The target is thioredoxin from Candidatus Fermentithermobacillaceae bacterium.

Target sequence: MEQLTGATLAIVDFWAPWCGPCKRLAPVFEEVAREATEKYGDRVKFFKVNVDNEGAFAQRHGIMSIPTLIAFAAGKPVDKRPGGTKADLMRWIDKIALDLGLA

Starting nanobody (VHH), numbered sequentially along the chain: QVQLVESGGGLVQPGGSLRLSCAASGFTLSIYKMNWYRQVPGQGLEWVTSIGDGGSTRYADSVKGRFTVSRDNPKSTVSLQMNSLKPEDTGVYYCMAVPEGGRGRFHWGQGTQVTVSS

Computed backbone of the complex, before any changes:
Amino acid sequence: MEQLTGATLAIVDFWAPWCGPCKRLAPVFEEVAREATEKYGDRVKFFKVNVDNEGAFAQRHGIMSIPTLIAFAAGKPVDKRPGGTKADLMRWIDKIALDLGLA
Amino acid sequence: QVQLVESGGGLVQPGGSLRLSCAASGFTLSIYKMNWYRQVPGQGLEWVTSIGDGGSTRYADSVKGRFTVSRDNPKSTVSLQMNSLKPEDTGVYYCMAVPEGGRGRFHWGQGTQVTVSS
Repeated sequence: MEQLTGATLAIVDFWAPWCGPCKRLAPVFEEVAREATEKYGDRVKFFKVNVDNEGAFAQRHGIMSIPTLIAFAAGKPVDKRPGGTKADLMRWIDKIALDLGLA
Repeated sequence: QVQLVESGGGLVQPGGSLRLSCAASGFTLSIYKMNWYRQVPGQGLEWVTSIGDGGSTRYADSVKGRFTVSRDNPKSTVSLQMNSLKPEDTGVYYCMAVPEGGRGRFHWGQGTQVTVSS
């Protein structure tokens, strides 16, 4: 929780164990995390939040459905999306990085 | 120590113009990439525009041709000229600074309200 507010760019996967689509997204999220970390180094970090365990945090960020991915820049949410393919997520992260000037 | 202060917001009629300013202190503006984001009611934060440390600019499709970002490094300011304003441009506008190389702390301003309404 506190690590998310300190990261420069953090990508957070909100999920739950009862969520089938979340479980299908998990390996995609892990692959994206590896590729994006290779590309951006420590300028981007990846986190998962189990909404059953972190309900207040999920509520604070207006999570209406899962899976939801939120991008945080220095603790402020700057974009979100429901999930997607590896290609979708890499394009999404690349655009945020470009907008922020990391690329 | 690092501070970003936005100003110039206000109430304007559709079709009007506003010029926002972002005053920076506590760091060397010339080596920072600067961004404008806005928080539109009901939609969260939306990227609006960026200006690189070399002066290159990028704009969201929704504002291209209407908004112009500029920087004045000697005065430590970034400006956003907003023309042909629409009700959907209503929101709190934040400037945001990214250090060179993207490493280190990003900084947010406090925001300035822009309201486009008749």

All structures and outcomes here are predicted rather than measured, and real binding may differ.

## Design 1: position 104

Aspartate in place of the binder's Gly104 is strongly disfavored by the calculation relative to the starting nanobody, which remains the reference. This CDR3 glycine has no stable contact with the target, yet the mutant cannot be placed with confidence. The loop may need glycine's small size or backbone freedom.

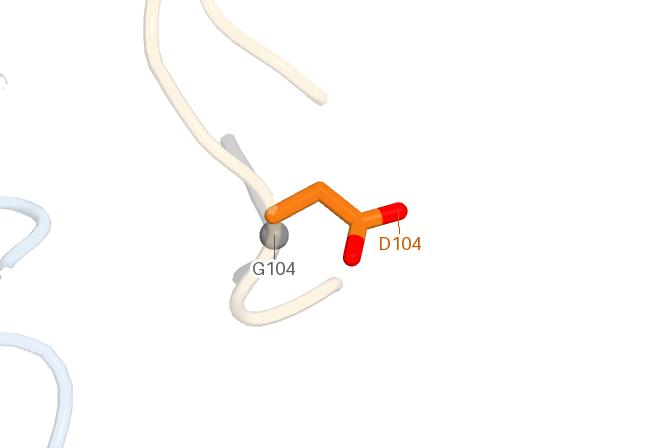
Aspartate in place of binder Gly104, with the old residue gray and the new one orange; target residues, blue in close-ups, are too distant to appear. In every panel, a dashed line is a polar contact in that particular model; the text follows the consensus of the predictions, so the two can differ.

## Design 2: positions 102, 104 and 105

Proline in place of Gly102, aspartate in place of Gly104 and isoleucine in place of Arg105, all in CDR3, are together heavily disfavored. Of the original residues, only Gly102 grazes the target, at Arg43 and Leu102. No reliable complex emerges, and since Asp104 has that effect alone, the other mutations cannot be judged.

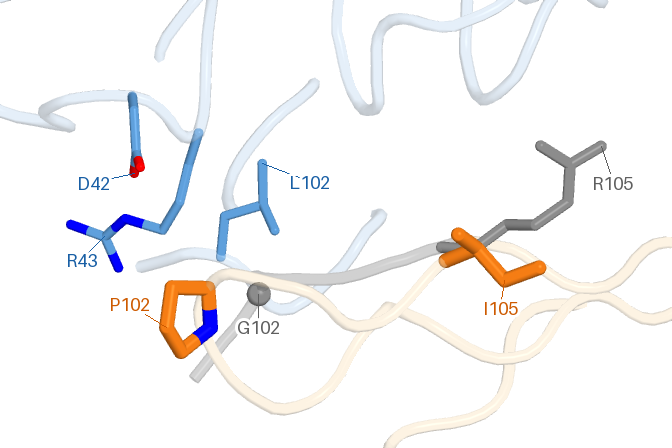
Binder mutations Pro102 and Ile105, overlaid on the reference pose near target Asp42, Arg43 and Leu102.

## Design 3: positions 58, 104 and 106

The binder receives phenylalanine in place of both Arg58 and Gly104, and aspartate in place of Phe106. The calculation strongly disfavors the set. In the reference, Arg58 of CDR2 forms a salt bridge with target Asp99 and rests against Leu98, while Phe106 of CDR3 covers target Thr8, Ala73, Ala74 and Leu102. Losing the ion pair, putting a charge on a largely nonpolar patch or replacing the glycine could each explain why no dependable pose is found.

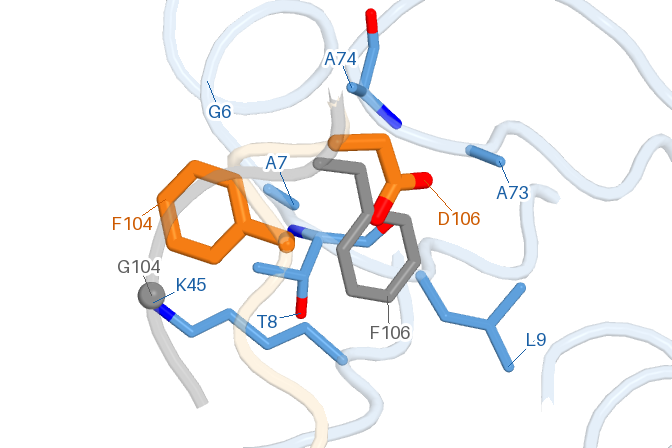
Binder mutations Asp106 and Phe104 on the reference pose, with target residues including Thr8, Ala73 and Ala74.

## Design 4: positions 34, 99 and 106

With valine in place of Met34, arginine in place of Pro99 and tyrosine in place of Phe106, the binder is disfavored by a wide margin. Its placement becomes uncertain, although neither Met34 in CDR1 nor Pro99 in CDR3 consistently touches the target in the reference. Tyrosine's hydroxyl may suit the nonpolar surroundings of Phe106 poorly, but its effect is not isolated.

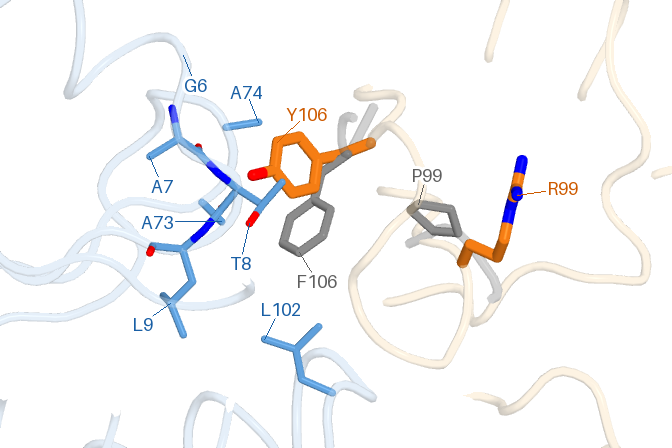
Binder mutations Tyr106 and Arg99 on the reference pose, with target residues including Thr8, Ala73 and Leu102.

## Design 5: position 104

Serine in place of binder Gly104 is sharply disfavored by the calculation. Even this small, neutral side chain leaves no credible complex, which suggests that the trouble with aspartate goes beyond charge and involves the shape of the loop.

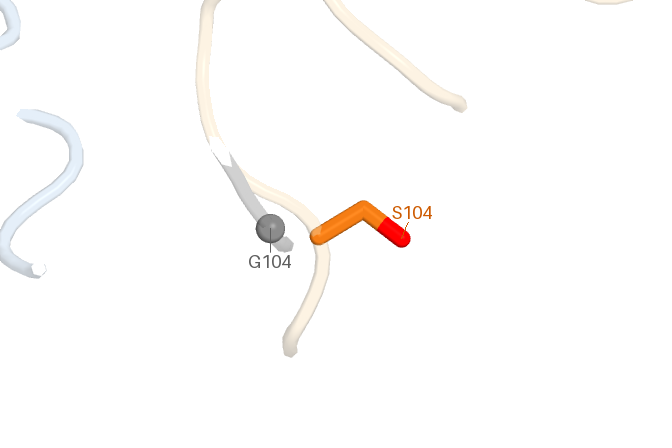
Serine in place of binder Gly104, with no target residue near enough to draw.

## Design 6: position 99

Lysine in place of binder Pro99 is strongly disfavored. The proline has no persistent target contact to lose, so the contacts do not explain why the mutant lacks a reliable pose. Arginine here also belongs to a disfavored design, so positive charge may be unwelcome at this position.

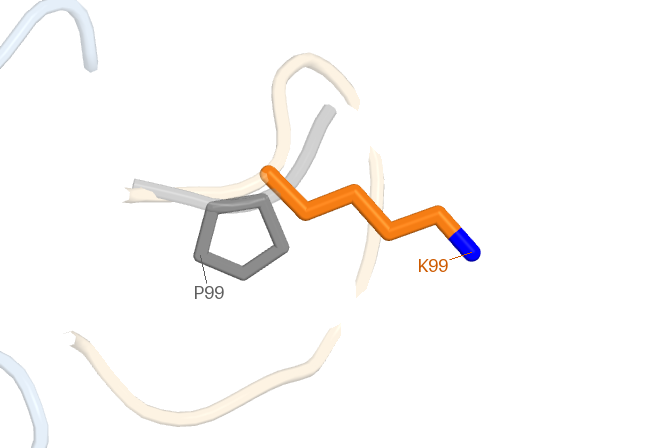
Lysine in place of binder Pro99 on the reference pose, with no target residue in range.

## Design 7: positions 52, 102 and 104

Serine in place of Gly52 in CDR2 accompanies tyrosine in place of Gly102 and aspartate in place of Gly104 in CDR3. The calculation heavily disfavors this design and cannot position it confidently. These glycines make little or no target contact, and Asp104 could account for the result by itself.

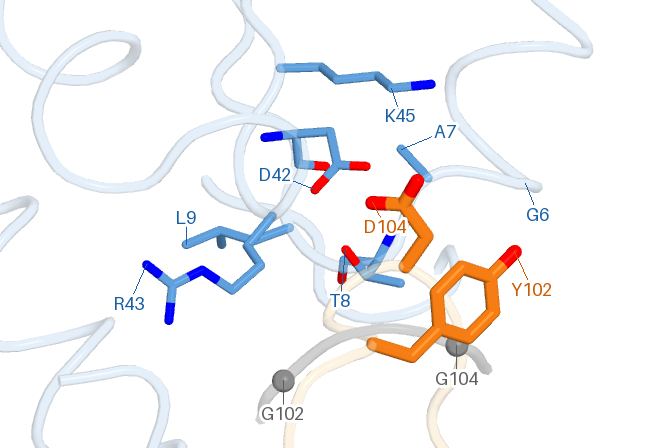
Binder mutations Tyr102 and Asp104 on the reference pose, with target Gly6 to Leu9, Asp42, Arg43 and Lys45.

## Design 8: position 99

Leucine in place of binder Pro99 is neither favored nor disfavored, and the starting nanobody stays the reference. The binder adopts a different pose, in which the Leu99 backbone hydrogen-bonds to target Lys80. Proline thus appears replaceable, though the tie does not show that leucine fits the original arrangement.

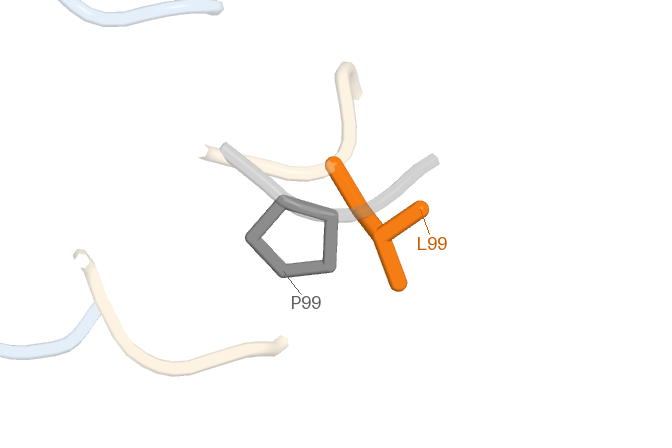
Leucine in place of binder Pro99, with the old binder overlaid on the new pose and no target residue drawn.

## Design 9: position 33

Alanine in place of binder Lys33 is greatly disfavored by the calculation. This CDR1 lysine lies against target Gly101 and hydrogen-bonds to its backbone. A methyl group has neither the reach nor the donor for that bond, which probably explains why no convincing complex remains.

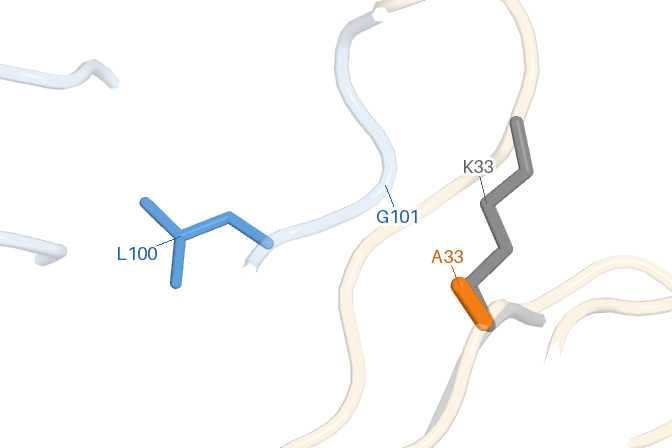
Alanine in place of binder Lys33, beside target Leu100 and Gly101.

## Design 10: position 100

Arginine in place of binder Glu100 is favored by the calculation, and this design becomes the reference. Neither residue makes a lasting target contact from this CDR3 position, but binder Asn35 gains a hydrogen bond to the backbone of target Leu100. The benefit may be indirect, arising from a shifted loop or the change in overall charge.

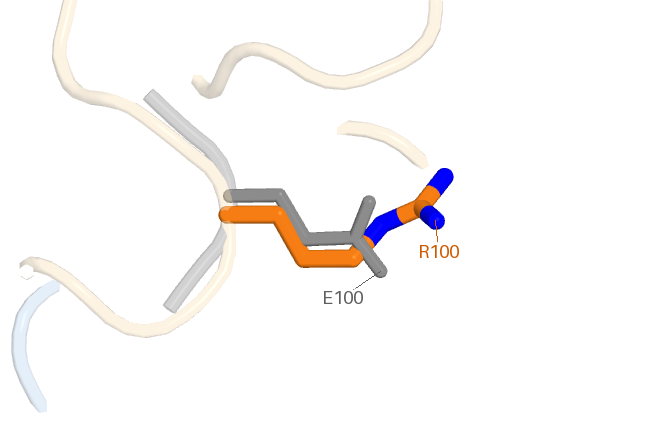
Arginine in place of binder Glu100, with no target residue close enough to show.

## Design 11: positions 33, 102 and 105

The binder takes histidine in place of Lys33, proline in place of Gly102 and serine in place of Arg105. The calculation favors the combination, and all three join Arg100 in the new reference.

His33 keeps lysine's contacts with target Gly101, adds a hydrogen bond to the backbone of target Asp99 and leans against target Leu100. A compact ring with two nitrogens plausibly suits this stretch, where a helix gives way to a loop and backbone groups are accessible. Pro102 only brushes target Arg43, and So does Ser105 at target Ala7, against which Arg105 rests in design 10. Elsewhere, the backbone of binder Pro99 gains a hydrogen bond to target Arg43, while binder Arg103 loses both its packing and its like-charge proximity to that residue. The bond from binder Asn35 also disappears. This design alone cannot apportion credit among the mutations.

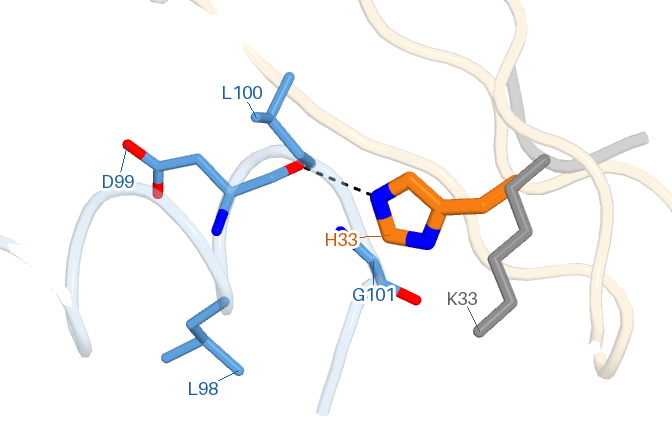
Histidine in place of binder Lys33, beside target Leu98, Asp99, Leu100 and Gly101.

## Design 12: positions 33, 105 and 106

Lysine in place of His33, arginine in place of Ser105 and leucine in place of Phe106 leave the binder strongly disfavored. Lys33 retains only target Gly101 as a partner, and Arg105 merely skims target Thr5 and Gly6. Leu106 still meets target Thr8 and Ala73, but lacks phenylalanine's contacts with Leu9 and Leu102 and its backbone hydrogen bond to Ala7. Binder Asn35 regains its bond, apparently too little to offset the thinner contact at two sites.

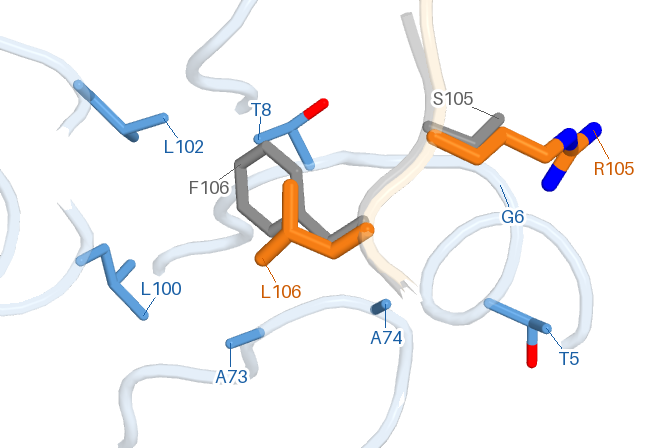
Binder mutations Leu106 and Arg105, with target residues including Thr5, Gly6, Thr8 and Ala73.

## Design 13: positions 33, 35 and 101

A binder with phenylalanine in place of His33, tryptophan in place of Asn35 and alanine in place of Gly101 is heavily disfavored and has no trustworthy pose. Phenylalanine cannot make histidine's side-chain hydrogen bonds, and tryptophan may crowd target Asp99 and Leu100, which Asn35 lightly touches. Alanine could disturb the backbone bond from binder Gly101 to target Arg43. These possibilities cannot be separated.

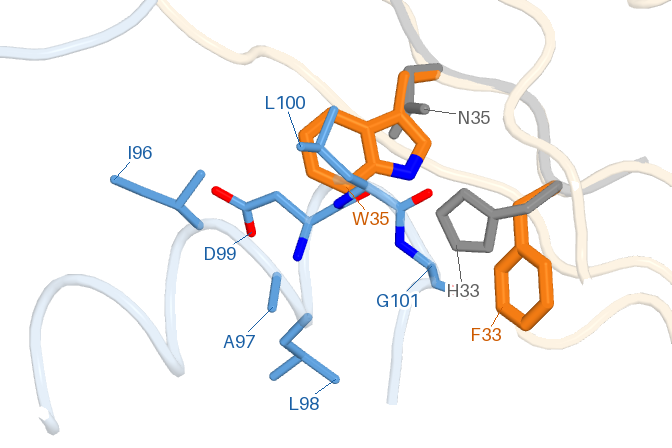
Binder mutations Phe33 and Trp35 on the reference pose, facing target Ile96 through Gly101.

## Design 14: positions 58, 102 and 106

Glutamine in place of Arg58, aspartate in place of Pro102 and isoleucine in place of Phe106 give a binder that the calculation sharply disfavors. Neutral glutamine cannot preserve the salt bridge to target Asp99, and branched isoleucine probably covers the patch around target Thr8 and Ala73 less well than a flat ring. With no secure pose and three simultaneous mutations, the cause stays open.

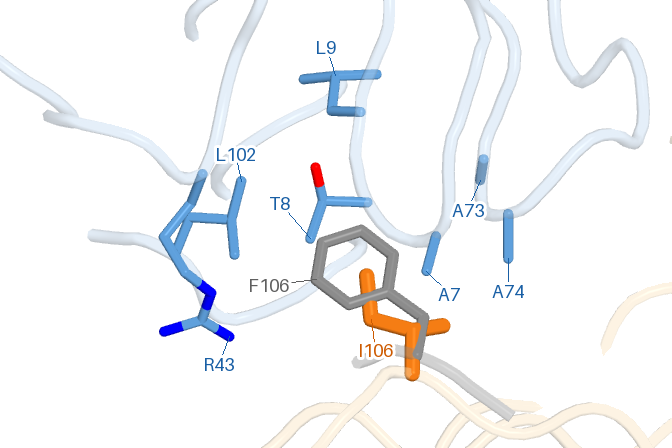
Isoleucine in place of binder Phe106 on the reference pose, with target residues including Thr8, Leu9, Ala73 and Leu102.

## Design 15: position 33

On its own, lysine in place of binder His33 is strongly disfavored by the calculation. Lysine still touches target Gly101, but the hydrogen bonds from this position and the packing against target Leu100 are gone. Binder Asn35, Trp47 and Arg58 gain bonds to the backbone of target Leu100, Asp99 and Leu98, respectively, without making up the loss. This reversal isolates histidine's value in the reference, and could by itself explain design 12.

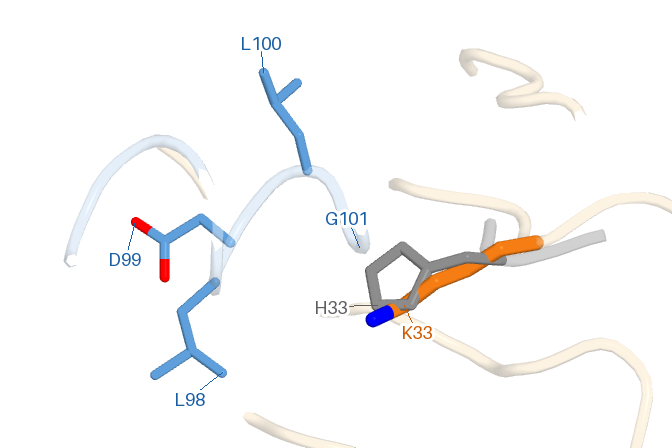
Lysine in place of binder His33, beside target Leu98 through Gly101.

## Design 16: position 96

Glutamate in place of binder Met96 is disfavored by a large margin. The methionine, at the base of CDR3, sits against target Leu100, as does binder Tyr37. Burying a carboxylate in this nonpolar cluster is probably costly, and the mutant cannot be placed reliably.

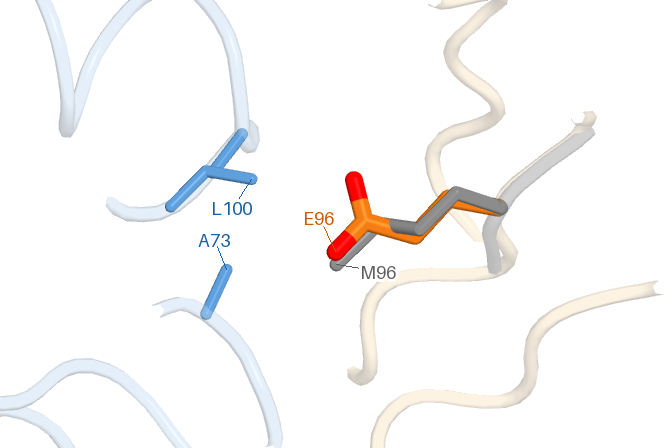
Glutamate in place of binder Met96 on the reference pose, near target Ala73 and Leu100.

## Final design and target preferences

Design 11 is the best overall and is strongly favored over the start. It carries histidine in place of Lys33, arginine in place of Glu100, proline in place of Gly102 and serine in place of Arg105, and its interface is predicted with confidence.

Final sequence: QVQLVESGGGLVQPGGSLRLSCAASGFTLSIYHMNWYRQVPGQGLEWVTSIGDGGSTRYADSVKGRFTVSRDNPKSTVSLQMNSLKPEDTGVYYCMAVPRGPRGSFHWGQGTQVTVSS

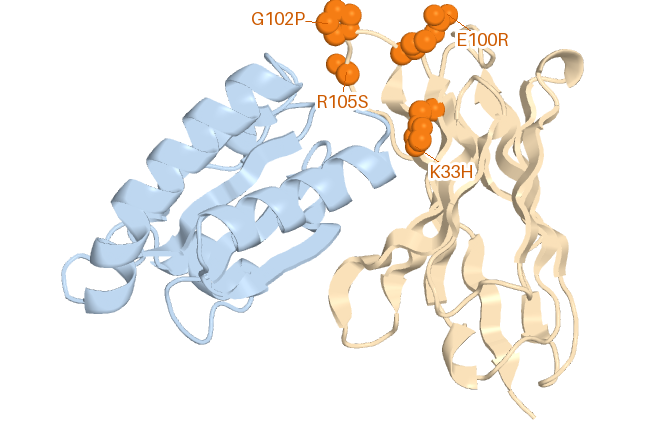
The final complex, with the target pale blue, the binder pale orange and the mutated side chains as orange spheres.

The predictions favor a binder that surrounds the end of the target helix at Leu98 to Leu100. At binder position 33 they prefer histidine, which combines packing with hydrogen bonds to the target backbone. Binder Ser50 adds another such bond, Trp47 lies against target Asp99, and Arg58 supplies that aspartate with a positive partner, despite the nearby target Lys95.

Nonpolar and aromatic side chains carry much of the remaining modelled interface. Binder Tyr37, Met96 and Val98 gather around target Leu100, and framework Leu45 and Trp108 cover target Lys76 and Val78, although the framework contacts are untested by mutation. Binder Phe106 spans target Thr8, Leu9, Ala73 and Leu102, while the CDR3 backbone at Pro99 and Gly101 engages target Arg43. Arginine at binder position 100 and glycine at 104 are preferred even without steady contacts.

The predictions argue against alanine or lysine at binder position 33, glutamate at 96, lysine at 99 and even a small side chain at 104. They also support keeping Arg58 and Phe106, though less firmly, because these are replaced only alongside other mutations.